Researcher: The target is a CsbD-like domain-containing protein from Chloroflexota.

Target sequence: MNYDILRDKWDQVQGELMKWWERLNDDDLQRIDGSSDELARLLQERYGYSQQEALFQIDEFLEKTEAKLHLLQQQR

Starting antibody Fv, numbered sequentially along each chain: VH: EVKLDETGGGLVQPGRPMKLSCVASGFEFSKFRMNWVRQSPEKGLEWVAQIWPKESNGETYYSDSVKGRFTISRDDSKSSVYLQMNNLRAEDMGIYYCTSTRSSITYWGQGTLVTVSA VL: DVVMTQTPLSLPVSLGDQASISCRSSQSLVDLIGITRLHWYLQKPGQSPKLLIYKLSNRASGVPDRFSGSGSGTDFTLKISRVEAEDLGVYFCSQTLILLVTFGGGTKLEIK

Predicted structure:
């Protein structure tokens, strides 16, 4: 199964992604283009993370971002 | 071996403050989110507060039942997390666990009992 | 807030039986990349809770393969294929999709 919801919500999360990982630039964002696999690869390249740590970072980013998106939906 | 040691519990009168401490060892403390979770017979397990790593801006979060009364803090140099509890109420009574999180609550302390009684 | 509802509250068993514990969430626990953020804990008598299963179906370190987790976005099941005495205690589900972590009310696995 090749299901990646991040691609579906890419516009909503890009700003949060840049705040979370300051070493990522606009070209990196275009490469990622909603792909969680590509995000994990770039985190390893830019931050020297192991694969496991990159996955932990993505987990934590998603938990924070899900909360922000949930709150924004409730305020509408 | 991972170890989370809570201290500071005991008997306290309603309206009074109490401060809990937790000292951690056996893992890279500065990378973990730290939580306080309490347990009572009436309400079961309740998450109370969470503090994120300093590198993630050290953000704090509170359950609505304690917001404004409780403050979580951490000191990475001492591998410690604290819970300042002000204006304690009967409904705050329970066992308070220090916990640590990367993807889920991974490690739990043994708990410290907080009793609120007139 | 995400409400977590467990059934049954008490599950009496004989050693060697299969056991199933149910957990239901008030909303989907599937995150932005399709991972279900549902976890299970076991609290043995006199002990603090310990992580048993994380992200729906992954066993924590040292957890025997007789424990399995499964489910959909809102309905989850923990199965124990052959209950042993060390499995007795209270099982809790929890969610970490929404920052206000919430727990189910617990299911006590006990001897008939």
């Amino acid at each position: 199964m090749n299901y990646d919801i991040l691609r579906d919500k890419w516009d909503q999360v890009q700003g949060e992604l840049m705040k979370w990982w300051e070493r990522l630039n606009d070209d990196d964002l275009q490469r990622i283009d909603g792909s969680s696999d590509e995000l994990a690869r770039l985190l390893q390249e830019r931050y020297g993370y192991s694969q496991q740590e990159a996955l932990f970072q993505i987990d934590e980013f998603l938990e924070k971002t899900e909360a922000k998106l949930h709150l924004l939906q409730q305020q509408r | 071996e991972v170890k989370l040691d809570e201290t500071g519990g005991g008997l306290v009168q309603p309206g009074r403050p109490m401060k809990l401490s937790c000292v951690a060892s056996g893992f890279e403390f500065s990378k973990f989110r730290m939580n306080w979770v309490r347990q009572s017979p009436e309400k079961g397990l309740e998450w109370v507060a969470q503090i994120w790593p300093k590198e993630s801006n050290g953000e704090t979060y509170y359950s609505d039942s304690v917001k404004g009364r409780f403050t979580i803090s951490r000191d990475d140099s001492k591998s410690s997390v604290y819970l300042q509890m002000n204006n304690l109420r009967a409904e705050d009574m329970g066992i308070y666990y220090c916990t640590s999180t990367r993807s889920s609550i991974t490690y739990w302390g043994q708990g410290t009992l907080v009793t609120v009684s007139a | 807030d995400v409400v977590m509802t467990q059934t049954p509250l008490s599950l009496p068993v004989s050693l060697g039986d299969q056991a199933s514990i149910s957990c239901r969430s008030s909303q989907s626990l599937v995150d932005l990349i399709g991972i279900t953020r549902l976890h299970w804990y076991l609290q043995k008598p006199g002990q603090s809770p310990k992580l048993l299963i994380y992200k729906l179906s992954n066993r924590a370190s040292g957890v025997p393969d007789r424990f399995s987790g499964s489910g959909s976005g809102t309905d989850f099941t923990l199965k124990i294929s052959r209950v042993e005495a060390e499995d007795l205690g209270v099982y809790f589900c929890s969610q970490t999709l929404i920052l206000l972590v919430t727990f189910g009310g617990g299911t006590k696995l006990e001897i008939k």

Modeller: All structures and binding effects here are computed estimates, untested by experiment.

Researcher: VH Ser56 grazes target Trp20 and Lys64, and VL Asp31 grazes target Ile5, Leu62 and Glu66. I'm curious whether VH Ser56Ala with VL Asp31Ser gives a firmer predicted hold.

Modeller: No, about as firm, so the starting design stays the template. VH Ala56 packs against target Trp20 and makes a backbone hydrogen bond to Lys64, while VL Ser31 hydrogen-bonds to target Glu66. VL Leu32 and Leu97 lose contacts, perhaps cancelling the gains.

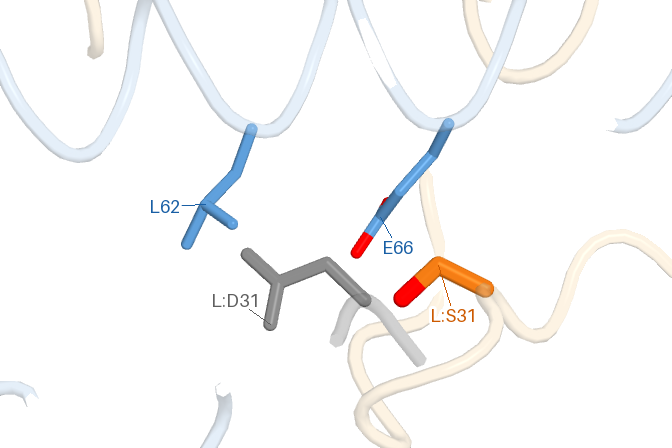
VL Asp31Ser near target Leu62 and Glu66, with the old side chain gray, the new orange and target residues blue. Each close-up shows one of several predicted models, with close polar atoms joined by dashes; the text follows the consensus of the predictions, so the two can differ.

Researcher: VH Arg102 forms salt bridges with target Glu53 and Glu60 and rests on Phe56. VL Leu32 contacts target Ile5, Leu6, Lys9, Leu62, Glu66 and Leu69. Is VH Arg102Gly with VL Leu32Arg a stronger predicted binder?

Modeller: No, weaker, with no reliable pose. Removing one side chain and putting charge into a partly hydrophobic patch could each hurt.

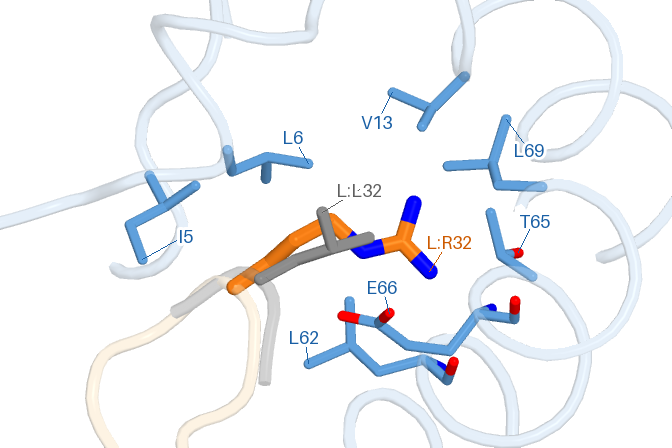
VL Leu32Arg, overlaid on the template's pose, near target Ile5, Leu62 and Leu69.

Researcher: VH Glu59 pairs with target Lys64, and VL Ile98 packs against target His70. Is predicted binding gained or reduced with VH Glu59Gln and VL Ile98His?

Modeller: Reduced, and the placement is uncertain. Glutamine cannot form the salt bridge and histidine is more polar than isoleucine, so either could be responsible.

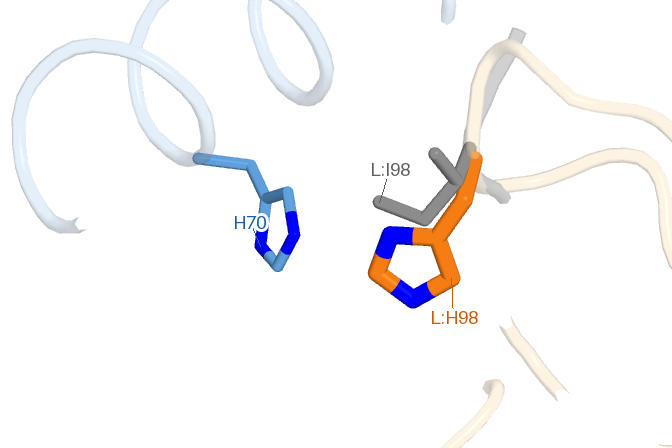
VL Ile98His, overlaid on the template's pose, beside target His70.

Researcher: VL Arg37 forms salt bridges with target Asp59 and Glu63. Does VL Arg37Tyr hold the target more firmly in the model?

Modeller: No, less firmly, with no dependable pose. This lone mutation suggests that those acids need a positive partner, which tyrosine cannot supply.

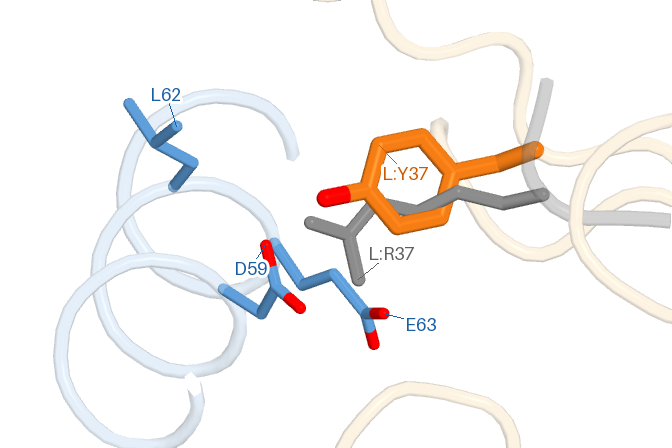
VL Arg37Tyr near target Asp59, Leu62 and Glu63.

Researcher: Next to VH Arg102 and its salt bridges, VH Ser103 hydrogen-bonds to target Asp59. Is VH Arg102Asp with VH Ser103Asp expected to bind more strongly?

Modeller: No, more weakly, and no convincing complex emerges. Target Glu53, Asp59 and Glu60 probably repel the added negative charges.

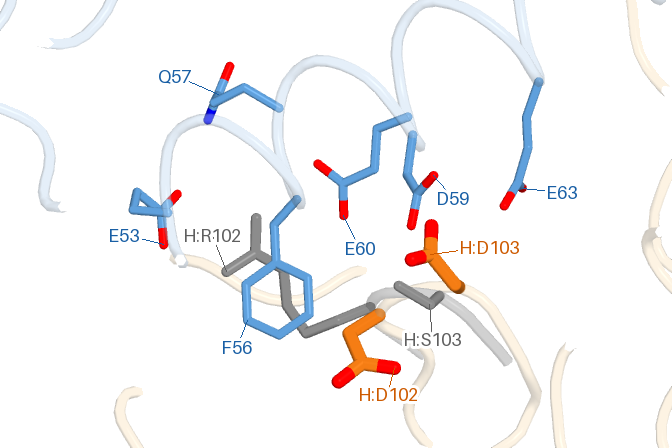
VH Arg102Asp and Ser103Asp, overlaid on the template's pose, near target Glu53, Asp59 and Glu60.

Researcher: VH Trp52 lies against target Trp20, Glu60 and Lys64, and VL Leu97 against target Glu66. Do VH Trp52Asp and VL Leu97Asn raise or lower predicted binding?

Modeller: They lower it, leaving the pose unresolved. Both trade nonpolar surface for smaller or more polar groups, which plausibly costs packing.

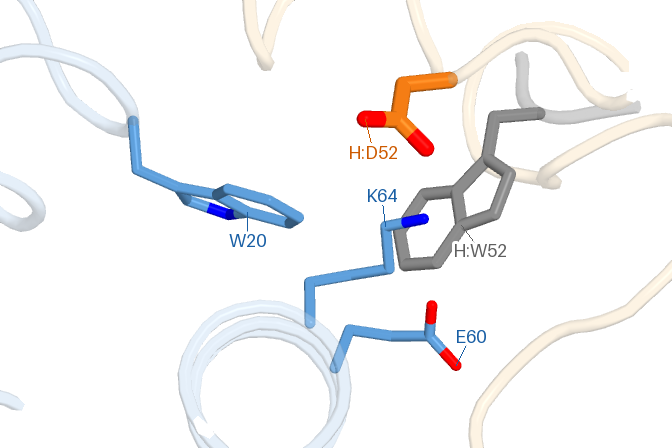
VH Trp52Asp near target Trp20, Glu60 and Lys64.

Researcher: What about changing only VL Leu97, that contact with target Glu66? Does VL Leu97Val give a firmer modelled grip?

Modeller: No, a looser one, again without a trustworthy pose. Valine is shorter and branches nearer the backbone, but the contacts don't explain why that matters.

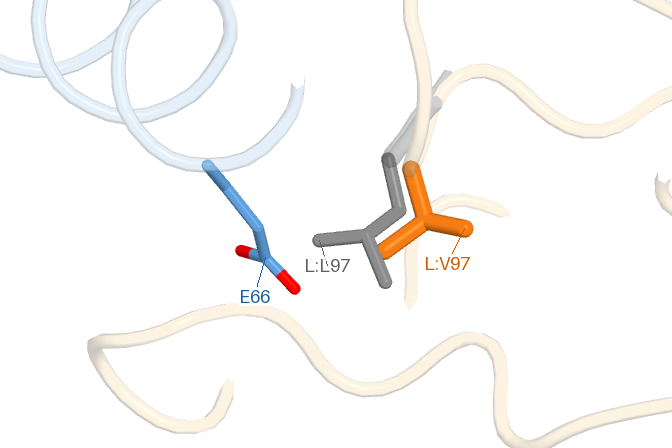
VL Leu97Val beside target Glu66.

Researcher: VH Arg102 spans target Glu53, Phe56 and Glu60. Is the VH Arg102Tyr variant a stronger predicted binder?

Modeller: Yes, stronger, and it becomes the template. VH Tyr102 packs against all three and hydrogen-bonds to target Glu53 and Gln57. VH Lys31 gains a salt bridge to target Glu53, and VH Ser56 and Glu59 add contacts with target Lys64. The ring probably supplies a broad packing surface while its hydroxyl keeps a polar link.

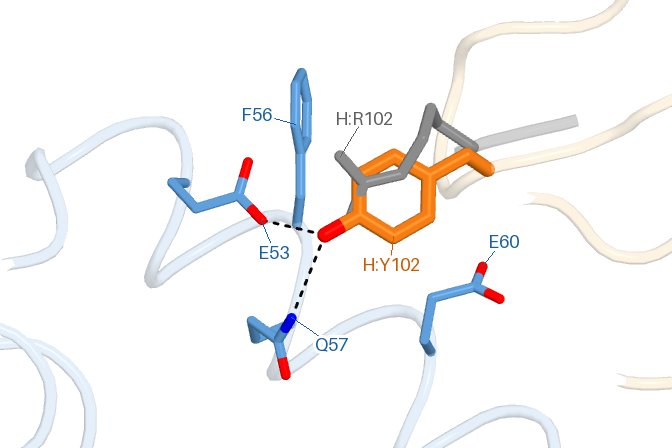
VH Arg102Tyr among target Glu53, Phe56, Gln57 and Glu60.

Researcher: VH Ile105 also touches target Phe56. Is computed binding gained or reduced with VH Ile105Lys?

Modeller: Reduced. The lysine finds no lasting contact. VH Ser104 gains a hydrogen bond to target Asp59, but VH Lys31 loses its salt bridge, and VH Tyr102 and Ser103 lose some packing. Isoleucine's fit against the aromatic ring may steady this loop.

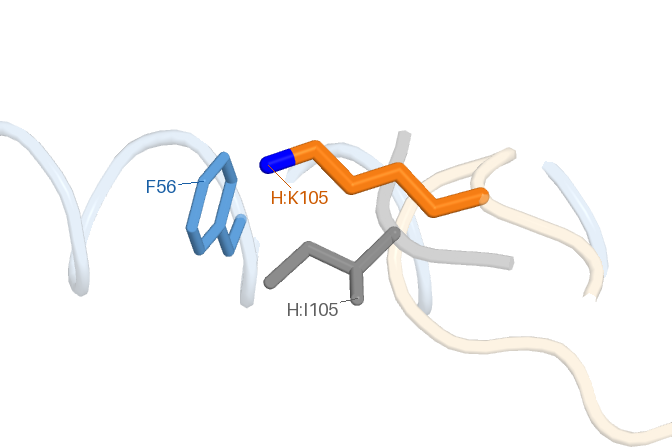
VH Ile105Lys beside target Phe56.

Researcher: VL Leu32 contacts target Ile5, Leu6, Lys9, Leu62, Glu66 and Leu69, and VL Ile98 meets target His70. I'd like to know whether VL Leu32Phe with VL Ile98Trp tightens the predicted hold.

Modeller: Yes, it does, and both enter the template. VL Phe32 packs against target Ile5, Glu66 and Leu69, while VL Trp98 covers target Glu66 and His70. Broad rings may suit this helix face, though neither mutation can be credited alone.

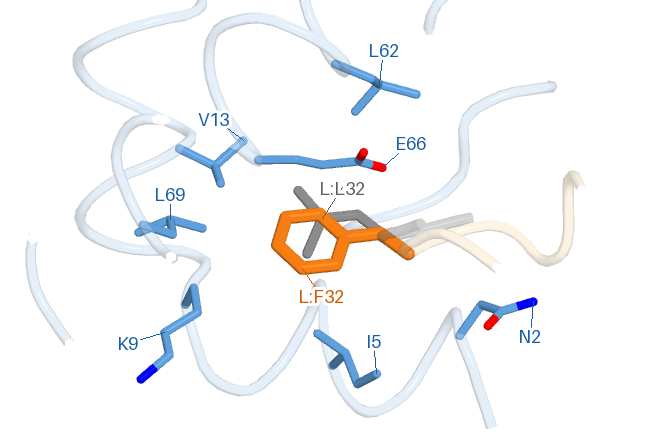
VL Leu32Phe near target Ile5, Glu66 and Leu69.

Researcher: VH Ser103 packs against target Phe56 and Asp59 and hydrogen-bonds to Asp59 and, by a backbone bond, Glu60. VL Trp98 covers target Glu66 and His70. Is VH Ser103Ala with VL Trp98Thr a stronger binder in the model?

Modeller: No, far weaker, with no credible pose. Losing a hydroxyl and a large ring probably removes support at both ends of the site.

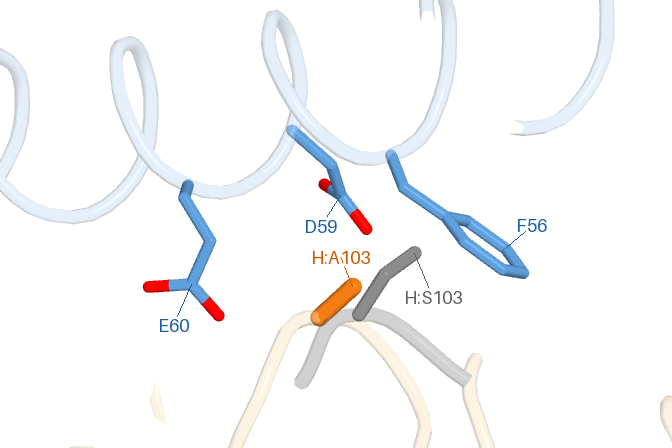
VH Ser103Ala near target Phe56, Asp59 and Glu60.

Researcher: VH Glu59 pairs with target Lys64, and VL Phe32 rests on target Ile5, Glu66 and Leu69. Is predicted binding gained or reduced with VH Glu59Arg and VL Phe32Trp?

Modeller: Greatly reduced, and the pose is uncertain. Arginine may repel target Lys64, and tryptophan may be too bulky for its spot.

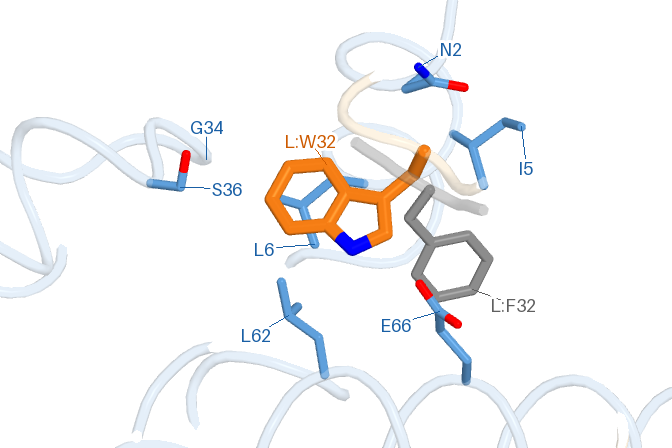
VL Phe32Trp, overlaid on the template's pose, near target Ile5, Leu62 and Glu66.

Researcher: VH Ile105 touches target Phe56, while VL Gly34 has no stable contact. Would VH Ile105Leu with VL Gly34Arg be expected to hold more firmly?

Modeller: No, much less firmly. VL Arg34 reaches target Tyr3, but VH Leu105 loses Phe56. VH Tyr102 lets go of target Glu53 and Glu60, and VH Glu28 comes close to the like-charged Glu53. Since leucine and lysine both lose the Phe56 contact, isoleucine's shape may matter, although the arginine could also shift the binder.

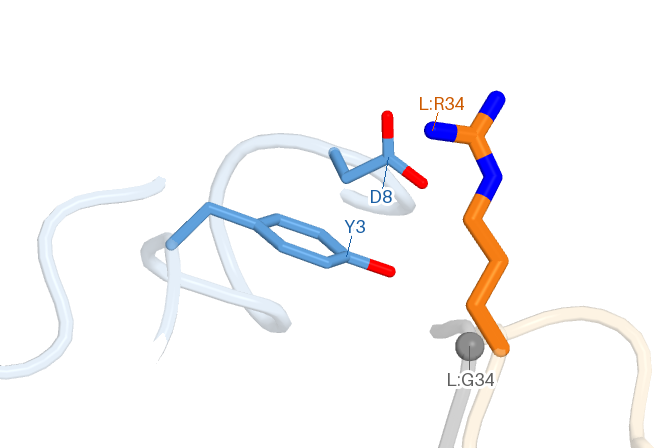
VL Gly34Arg near target Tyr3 and Asp8, with the template overlaid on the new pose.

Researcher: VH Tyr102 contacts target Glu53, Phe56 and Glu60, and VH Ser103 hydrogen-bonds to target Asp59. Is VH Tyr102Arg with VH Ser103Ala a stronger predicted binder?

Modeller: No, weaker. The arginine pairs with target Glu53 and keeps the Phe56 and Glu60 packing, but VH Lys31 loses its bridge to Glu53. The alanine keeps its packing and backbone bond but lacks the Asp59 hydrogen bond. This fits the earlier preference for tyrosine, though both mutations may contribute.

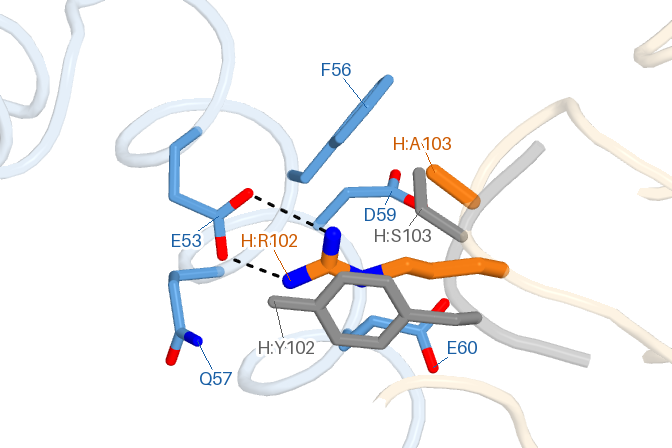
VH Tyr102Arg and Ser103Ala near target Glu53, Phe56, Asp59 and Glu60.

Researcher: VH Glu28 has no lasting contact, and VL Asp31 now lies against the like-charged target Glu66. Is modelled binding gained or reduced with VH Glu28Thr and VL Asp31Ser?

Modeller: Gained, so both are kept. VH Thr28 still makes no steady contact, while VL Ser31 hydrogen-bonds to target Glu66. VL Phe32 reaches target His70 and Gln73, and VL Ile33 adds a backbone hydrogen bond to Glu66. Shedding negative charge near an acidic surface probably helps. VL Asp31Ser brought no net gain earlier, so the template or the partner mutation may make the difference.

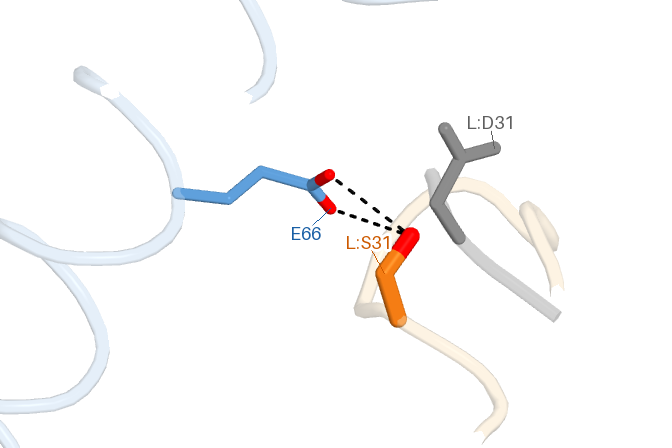
VL Asp31Ser beside target Glu66.

Researcher: Which design is best overall?

Modeller: This last one, carrying VH Glu28Thr and Arg102Tyr with VL Asp31Ser, Leu32Phe and Ile98Trp. It is predicted to bind far better than the start, with moderate confidence in the interface.

Final sequences: VH: EVKLDETGGGLVQPGRPMKLSCVASGFTFSKFRMNWVRQSPEKGLEWVAQIWPKESNGETYYSDSVKGRFTISRDDSKSSVYLQMNNLRAEDMGIYYCTSTYSSITYWGQGTLVTVSA VL: DVVMTQTPLSLPVSLGDQASISCRSSQSLVSFIGITRLHWYLQKPGQSPKLLIYKLSNRASGVPDRFSGSGSGTDFTLKISRVEAEDLGVYFCSQTLWLLVTFGGGTKLEIK

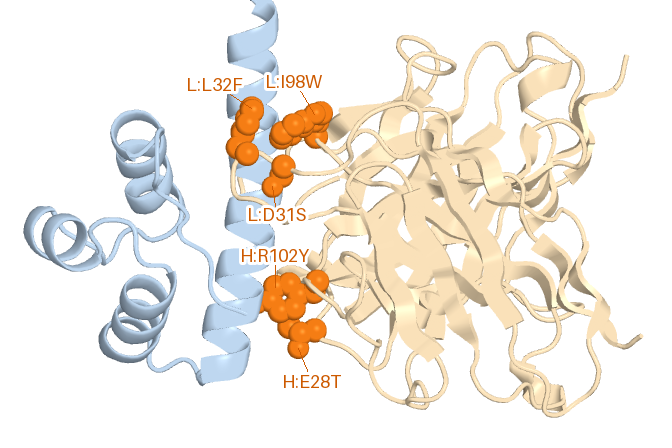
The final complex, with the target pale blue, the binder pale orange and side chains that differ from the start as orange spheres.

Researcher: What does this target want from a binder?

Modeller: The predictions favor positive partners for its acids: VH Lys31 for target Glu53, VH Arg33 for Glu60 and Glu63, VL Arg37 for Glu63 and Glu66, and VL Lys55 for Asp59. Target Lys64 and Lys68 suit an acid, VH Glu59.

They also favor rings for packing: VH Tyr102 at target Phe56, VH Trp52 at Trp20, and VL Phe32 and Trp98 around Glu66 and His70. VH Ile105 supports the Phe56 patch, while VH Ser103 and VL Ser31 offer small hydrogen-bonding groups to target Asp59 and Glu66.

They disfavor acids facing the target's acids, loss of charge at VL Arg37, and replacement of VH Ile105 or VL Leu97, where even similar side chains appear in weaker variants. Much of this rests on paired mutations, so individual preferences remain tentative.